# Side-chain swaps in an antibody Fv directed at an ArsR/SmtB family transcription factor

A proline, set in a short loop between two strands, was the landmark of the site examined here. The target was an ArsR/SmtB family transcription factor from Actinomycetes, and the binder was an antibody Fv. All structures and outcomes described below were predicted by modelling, and none was checked by experiment.

Target sequence: MADPTRPKLLTQIHLHPDSRVGELAEACGVTPTAASQALRVLRDQGWVEAHQQGPSVRYRLVDGAVHTVLHLMGQTHDH

Starting design: VH: QVQLVQSGAEVKKPGASVKVSCKAFGYTFTDYVIHWVRQAPGQGLEWVGWIDPGNGKTNYAQKFQGRVTMTRDTSISTAYMELSRLRSDDTAVYYCARTDPEYGALGIWGQGTMVTVSS VL: DIQMTQSPSSVSASVGDRVTIACRASESVGYYLNWYQQRPGKAPQLLIYAADTLQSGVPSRFSGSGSGTDFTLTINSLQPEDFATYYCQQSDSDPYTFGGGTKLEIK

Backbone model:
Amino acid sequence: MADPTRPKLLTQIHLHPDSRVGELAEACGVTPTAASQALRVLRDQGWVEAHQQGPSVRYRLVDGAVHTVLHLMGQTHDH
Amino acid sequence: QVQLVQSGAEVKKPGASVKVSCKAFGYTFTDYVIHWVRQAPGQGLEWVGWIDPGNGKTNYAQKFQGRVTMTRDTSISTAYMELSRLRSDDTAVYYCARTDPEYGALGIWGQGTMVTVSS
Amino acid sequence: DIQMTQSPSSVSASVGDRVTIACRASESVGYYLNWYQQRPGKAPQLLIYAADTLQSGVPSRFSGSGSGTDFTLTINSLQPEDFATYYCQQSDSDPYTFGGGTKLEIK
């Protein structure tokens, strides 16, 4: 995963479940298009799922992805 | 091809009700929220509300609370908007539109239904 | 409710001109700002979504910019088919609200 956008999005979704794509784009400092494209890849790979709440789609980690994301967050600590 | 086809023009008297239909083609009807937007002659666009056809949930603009009812029939992929106690200032073209769920843009519009309220 | 203020309300321009239309939200809508084109007697059509992303099939002479509260639609090198009314719309929260429209007329 050479593109830092996907790890940033996974971390952000873990910290703020049920976020919308525009909120994730803003928090991660990427364009709305870059966020949408990355989320599509993450969903296709089984990391995140999308669900509709009213007119909006919101994202959360697939249950099996939580441990992997926590591992990624631990690897970014200053140890 | 994805499209929304609306029922024909209506002429009503004050105090009556109108029910406009919006039939969906070319996509899974229950997967996308339908918005209703109206436009009085020579005026701008005014949001009326939305319906989620998957579960029947609705949300209406405050102005229309108590007068509008949005329903759907999933067996024929059709959304409905009913407006009661009509007044002359309800004269407008009524549009249905399908939401793009990521950014909430109204990407697919029906052709519009003219509703005229006159004595 | 988030109020959308659009300016100018009308503009006269010639084919080949560049036109800029402004849209201001009364509170931040992030990237949740969309632009529509409406030709006389027709339904609105989506032009730009997410502030700056062109809808499929929209010519590259259209562009959008902004985030938060201040947004701009720019039309470079106007064509005869571009004479229409343009609306901005926020999709951040219910009720979805539209700007008052900008009528673009041929000079």

Binder residues carry the prefix H: or L: for the heavy or light chain and are numbered sequentially along each, rather than by an antibody scheme. Target residues have no prefix.

In the starting model, H:Val33, H:Trp50 and L:Tyr96 gathered around that proline, Pro55, while H:Pro101 formed a backbone hydrogen bond with Val57. H:Glu102, H:Tyr103, L:Tyr31 and L:Tyr32 met the helical surface bearing Val21, Gly22 and Pro32, and L:Asp92 made a salt bridge with Arg20. Each design was built on and compared with the best so far, termed the current lead.

## L:Y31A and L:Y32R

Swapping two CDR-L1 tyrosines, L:Y31A and L:Y32R, gave a large predicted loss. L:Tyr31 had rested on Ala25, Glu26 and Pro32, while L:Tyr32 lay against Arg20 and Gly22 and hydrogen-bonded to the latter's backbone. The variant could not be placed reliably on the target. Alanine presumably gave up packing, and arginine may have been repelled by Arg20.

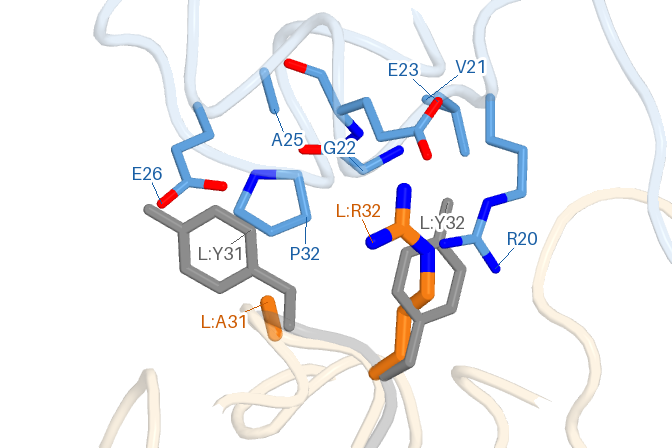
L:Y31A and L:Y32R laid onto the earlier pose near Arg20, Gly22, Glu26 and Pro32, with old side chains gray, new ones orange and target residues blue. These views use one predicted model apiece and draw its polar contacts as dashes; the text counts only contacts that most of the models share.

## H:E102F and H:Y103L

The CDR-H3 pair H:E102F and H:Y103L was expected to reduce affinity sharply. Both original residues had contacted Val21, with the glutamate hydrogen-bonding to Ser36 and Tyr59 and the tyrosine to the Pro32 backbone. No dependable complex emerged, perhaps because neither new side chain could form such bonds.

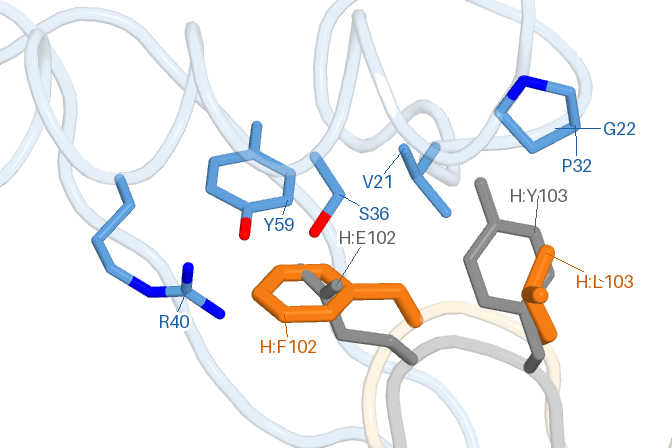
H:E102F and H:Y103L beside Val21, Pro32, Ser36 and Tyr59.

## H:T99N and L:T53I

A large predicted gain followed from H:T99N with L:T53I, and this design became the current lead. In CDR-H3, threonine had only grazed Pro55, whereas asparagine packed against it and hydrogen-bonded to its backbone. In CDR-L2, isoleucine turned a marginal contact with Thr33 into packing on both Pro32 and Thr33. The added polar bond and nonpolar surface apparently outweighed the loss of the bond from H:Glu102 to Ser36, although neither swap could be credited separately.

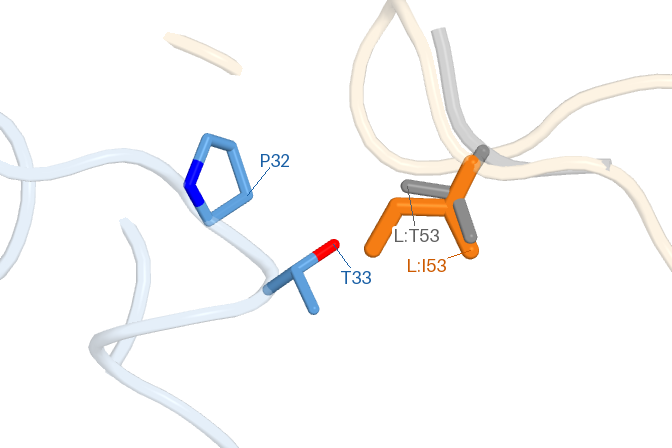
L:T53I beside Pro32 and Thr33.

## L:G30I and L:Y96R

Together, L:G30I and L:Y96R were expected to enhance affinity, and both were carried forward. In the preceding lead, L:Gly30 of CDR-L1 had scarcely reached Glu26, and L:Tyr96 of CDR-L3 had only brushed Pro55. Each replacement packed against the respective residue. Isoleucine supplied a side chain where there had been none, and the flexible arginine may have fitted the proline better, but their shares were unresolved.

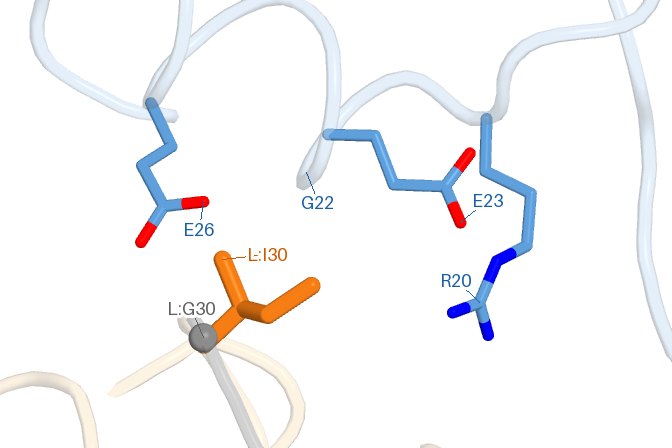
L:G30I near Arg20, Glu23 and Glu26.

## H:V33K and H:Y103R

Combining H:V33K with H:Y103R produced a large predicted loss. H:Val33 in CDR-H1 had covered Gly54 and Pro55. H:Tyr103 had lain on Val21 and Pro32, hydrogen-bonding to the Pro32 backbone and, in this lead, to Ser36. The new pose was uncertain, but long, charged side chains plausibly suited neither largely nonpolar patch.

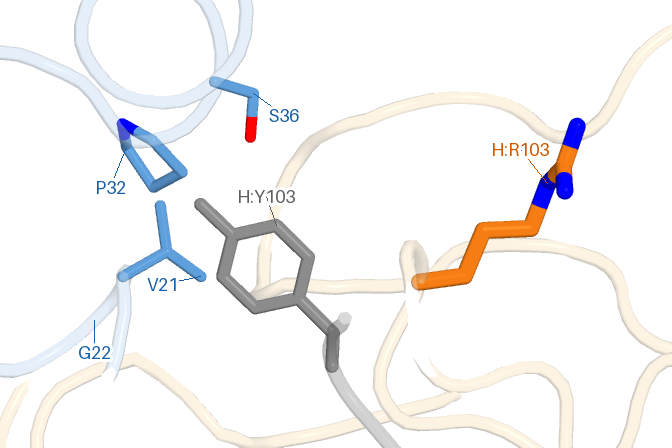
H:Y103R laid onto the earlier pose, with Val21, Pro32 and Ser36.

## H:Y103R and L:Y31P

Pairing H:Y103R with L:Y31P was expected to reduce affinity greatly. The design removed both aromatic rings around Pro32, including the one that also covered Gly22, Ala25 and Glu26, and it yielded no trustworthy pose. Proline may additionally have distorted CDR-L1.

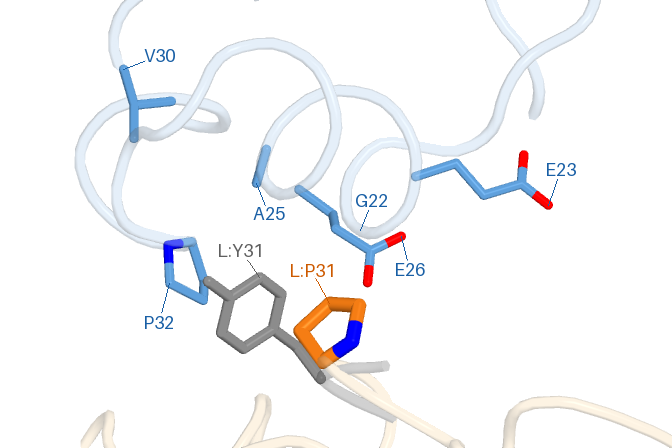
L:Y31P superposed on the earlier pose, near Gly22, Ala25, Glu26 and Pro32.

## H:N99Y

On its own, H:N99Y caused a large predicted loss. Asparagine had provided both packing and a hydrogen bond at Pro55, and the tyrosine variant found no convincing placement. The larger ring was probably hard to accommodate without disturbing neighbouring residues.

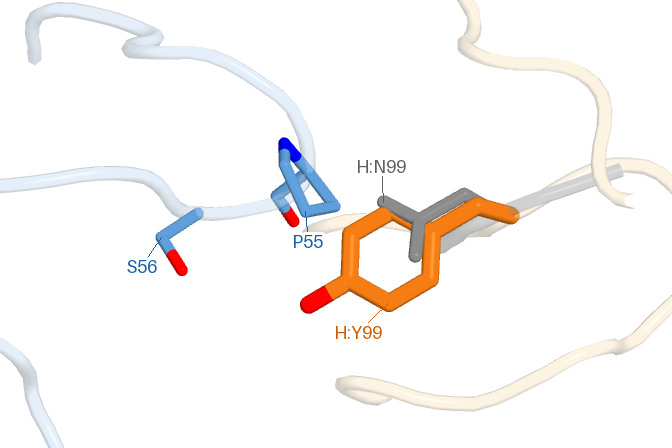
H:N99Y laid onto the earlier pose beside Pro55 and Ser56.

## L:Y31F

The swap L:Y31F left predicted affinity essentially unchanged and was not retained. Phenylalanine covered Gly22, Ala25, Glu26 and Pro32 just as tyrosine had, suggesting that the ring did the work and the hydroxyl was dispensable.

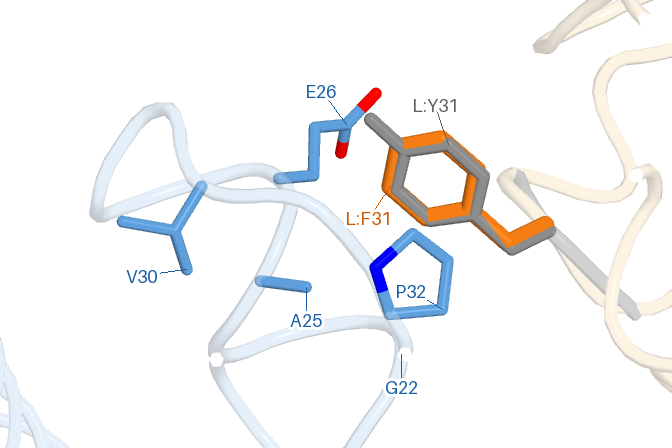
L:Y31F with Gly22, Ala25, Glu26 and Pro32.

## H:E102D and L:R96S

A predicted loss accompanied H:E102D with L:R96S. Aspartate preserved the contact with Val21 and the hydrogen bond to Tyr59, but serine lost arginine's hold on Pro55, and H:Pro101 no longer met Gln52. Reduced packing around the target loop was a likely cause, though a cost from the shorter acid could not be excluded.

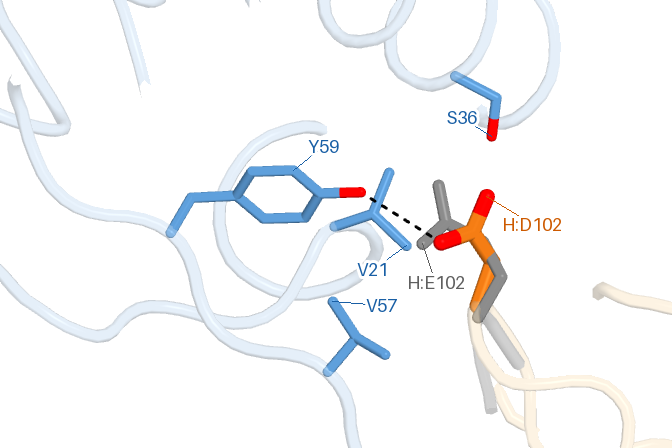
H:E102D among Val21, Ser36, Val57 and Tyr59.

## H:V33Y and H:E102M

The design bearing H:V33Y and H:E102M was expected to reduce affinity. Tyrosine kept valine's contacts and added a hydrogen bond to the Gly54 backbone, while methionine stayed on Val21 but lost the bond to Tyr59. H:Trp50 also lost its packing on Gly54, as did H:Asn99 and L:Arg96 on Pro55. The bulky ring may have made its new bond at its neighbours' expense.

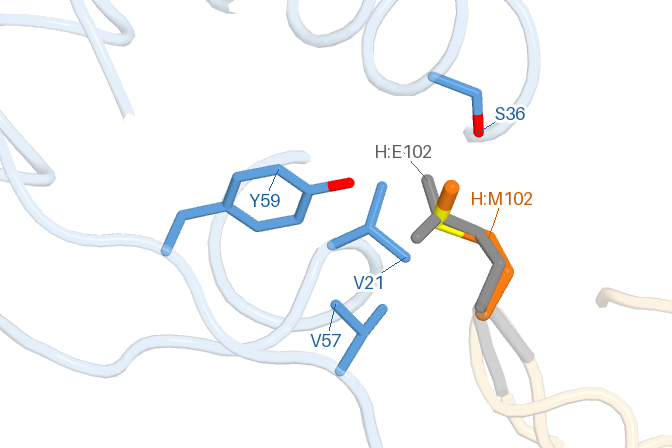
H:E102M near Val21, Val57 and Tyr59.

## L:Y32T

Introducing L:Y32T led to a predicted loss. Tyrosine had spanned Arg20 and Gly22 and bonded to the glycine backbone, whereas threonine made no lasting contact. Although it also bore a hydroxyl, it seemed too short to reach the target.

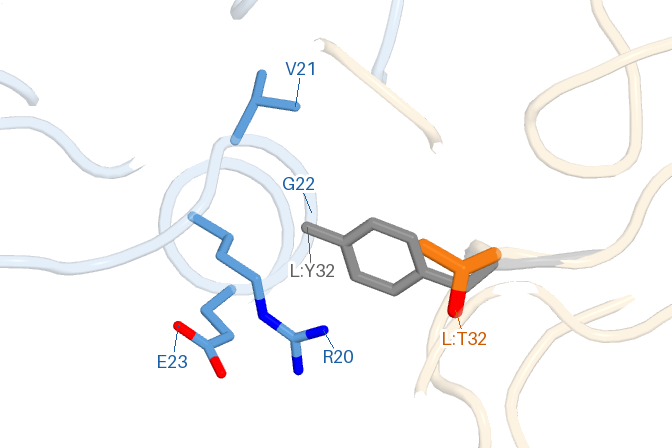
L:Y32T beside Arg20 and Gly22.

## H:E102K

The charge reversal H:E102K was expected to reduce affinity severely. Glutamate had leaned on Val21 and hydrogen-bonded to Tyr59; with lysine, no reliable binding mode was obtained. The position probably favored a hydrogen-bond acceptor or negative charge, and lysine offered neither.

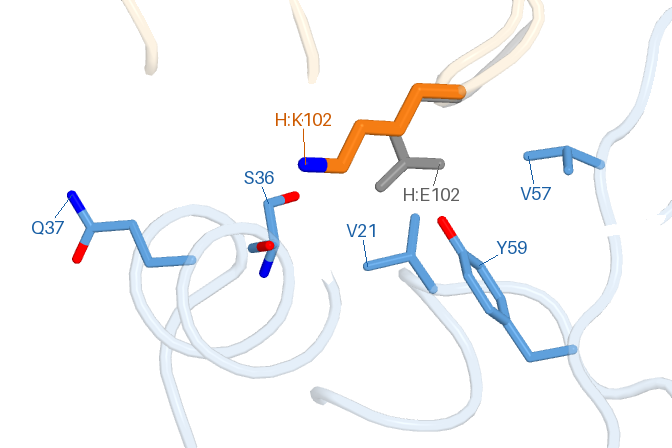
H:E102K overlaid on the earlier pose, with Val21, Ser36 and Tyr59.

## H:D100M and H:L106F

Neither a clear predicted gain nor a loss came from the CDR-H3 swaps H:D100M and H:L106F, so the current lead stood. The original residues had made no steady target contact, and of their replacements only methionine skimmed Pro55. H:Pro101 lost its packing on Gln52 and Val57 and its backbone bond to Val57. The contacts did not explain why this carried no evident cost.

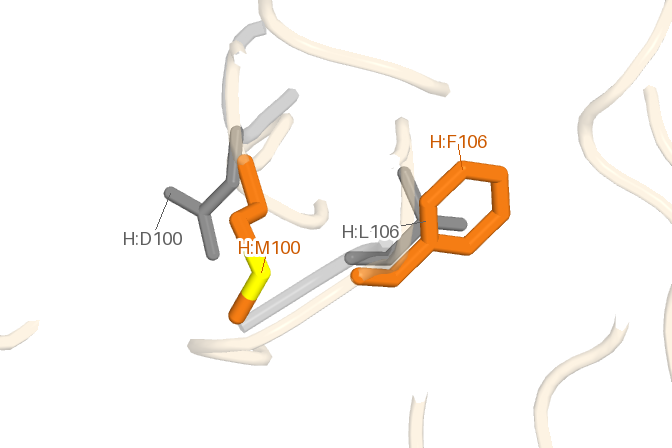
H:D100M and H:L106F, with no target residue close enough to be drawn.

## H:V33N

With H:V33N, the predicted loss was large. Asparagine exchanged valine's packing on Gly54 and Pro55 for a hydrogen bond to Gln52. H:Asn99 also ceased to pack on Pro55, although H:Pro101 picked up Ser56. Nonpolar cover of the proline loop appeared to be worth more than the new contacts.

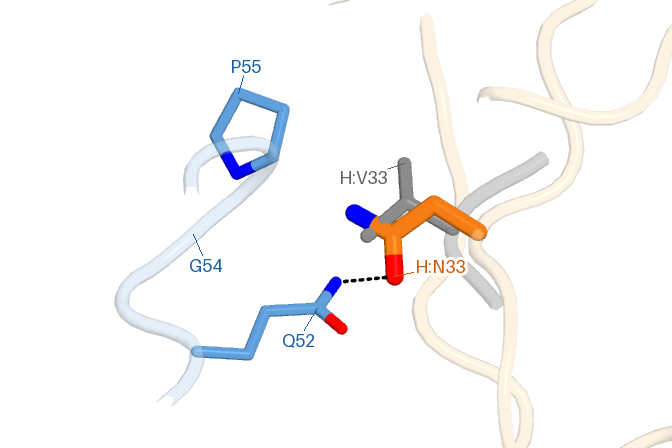
H:V33N beside Gln52, Gly54 and Pro55.

## L:Y32Q

The swap L:Y32Q was expected to reduce affinity. Glutamine made only glancing contact with Arg20 and Gly22 and lacked tyrosine's hydrogen bond to the backbone. New packing between L:Ile30 and Glu23 evidently did not compensate, suggesting that a flexible polar chain was a poor substitute for the broad ring.

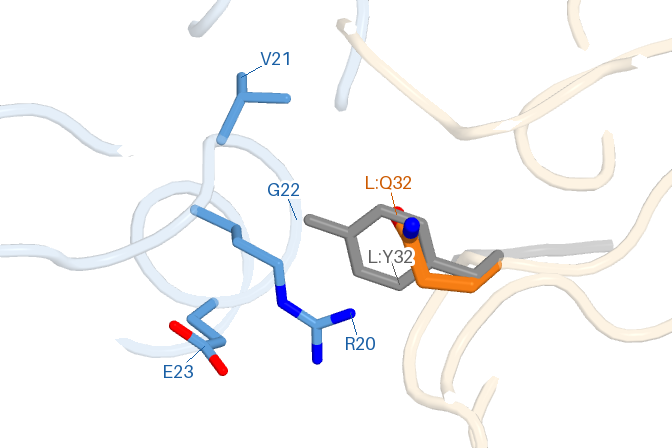
L:Y32Q near Arg20, Gly22 and Glu23.

## H:Y103W

Enlarging the ring through H:Y103W brought a predicted gain, and the design became the current lead. Tryptophan kept the packing on Val21 and Pro32 and the hydrogen bond to Ser36, gave up the bond to the Pro32 backbone, and extended onto Gly22. Because glycine leaves a helix surface open, the wider indole probably filled space that tyrosine could not.

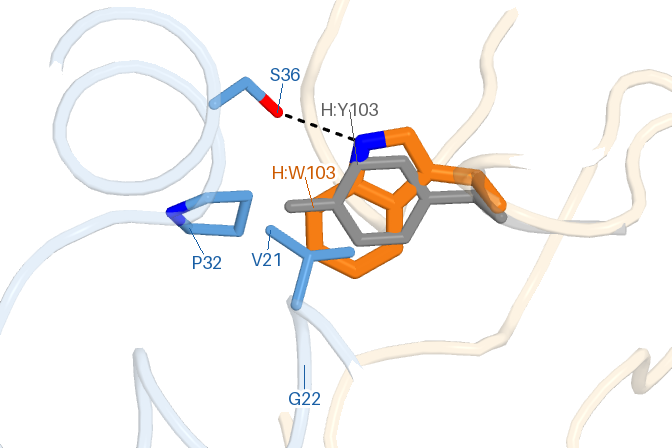
H:Y103W with Val21, Gly22, Pro32 and Ser36.

## H:H35A and L:Y32K

A large predicted loss resulted from H:H35A with L:Y32K. In CDR-H1, alanine lost histidine's faint contact with Pro55. Lysine gave up the tyrosine's interactions and placed a positive charge close to Arg20, while L:Asp92 came near the similarly charged Glu23. H:Pro101 gained contact with Ser56. Repulsion plausibly contributed, but the effect of removing the histidine was not isolated.

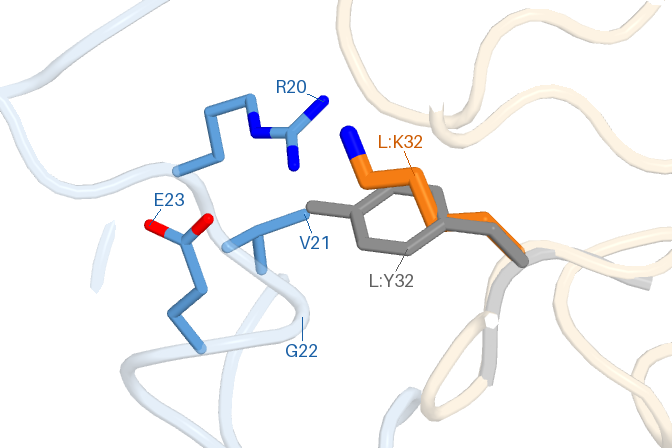
L:Y32K beside Arg20, Gly22 and Glu23.

## H:N99Y and H:E102I

Jointly, H:N99Y and H:E102I were expected to reduce affinity greatly. Here tyrosine retained asparagine's packing and hydrogen bond at Pro55, and H:Pro101 reached Ser56, but H:Val33 came away from Gly54 and Pro55, and H:Trp50 from Gly54. Isoleucine abandoned Val21 and Tyr59 for Val57. Crowding at the loop and loss of the bond to Tyr59 may both have mattered.

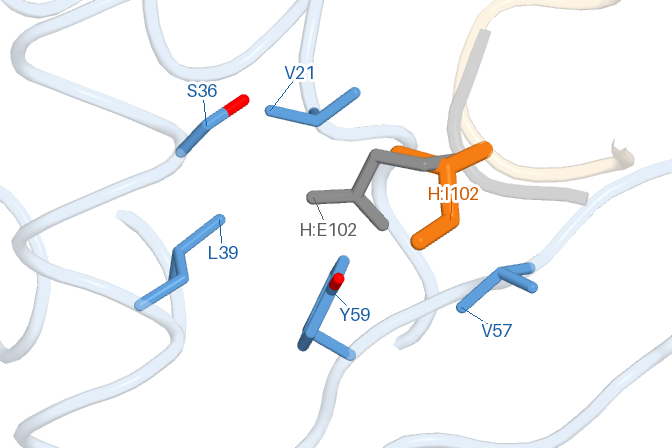
H:E102I among Val21, Leu39, Val57 and Tyr59.

## The final design and the preferences of the site

The best design overall carried H:T99N, H:Y103W, L:G30I, L:T53I and L:Y96R. Its interface was modelled with confidence, and it represented a large predicted gain over the start.

Final design: VH: QVQLVQSGAEVKKPGASVKVSCKAFGYTFTDYVIHWVRQAPGQGLEWVGWIDPGNGKTNYAQKFQGRVTMTRDTSISTAYMELSRLRSDDTAVYYCARNDPEWGALGIWGQGTMVTVSS VL: DIQMTQSPSSVSASVGDRVTIACRASESVIYYLNWYQQRPGKAPQLLIYAADILQSGVPSRFSGSGSGTDFTLTINSLQPEDFATYYCQQSDSDPRTFGGGTKLEIK

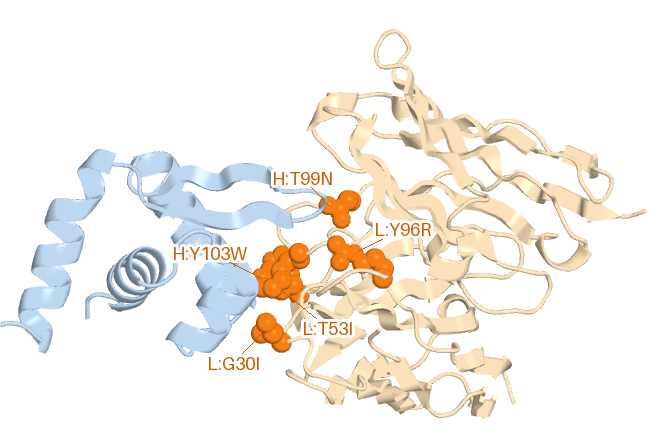
The final complex, with the target pale blue, the binder pale orange and side chains that differ from the start as orange spheres.

At the Gly54–Pro55 loop, the predictions favored a close but uncrowded enclosure: a compact nonpolar residue at H:33 and a small hydrogen-bonding amide at H:99, alongside H:Trp50 and L:Arg96. On the helical surface they favored aromatic rings, with tryptophan at H:103, tyrosine at L:32, and either tyrosine or phenylalanine at L:31. Isoleucines at L:30 and L:53 extended the packing, although each was assessed only with a partner swap. The preferred designs also kept glutamate at H:102 for Tyr59, and the salt bridge to Arg20 from L:Asp92, which was never varied.

The predictions disfavored a polar residue at H:33, a bulky ring at H:99, removal of the ring at L:32, and positive charge at H:102 or, on evidence from paired swaps, beside Arg20. They also weighed against gaining a hydrogen bond at the price of packing around Pro55.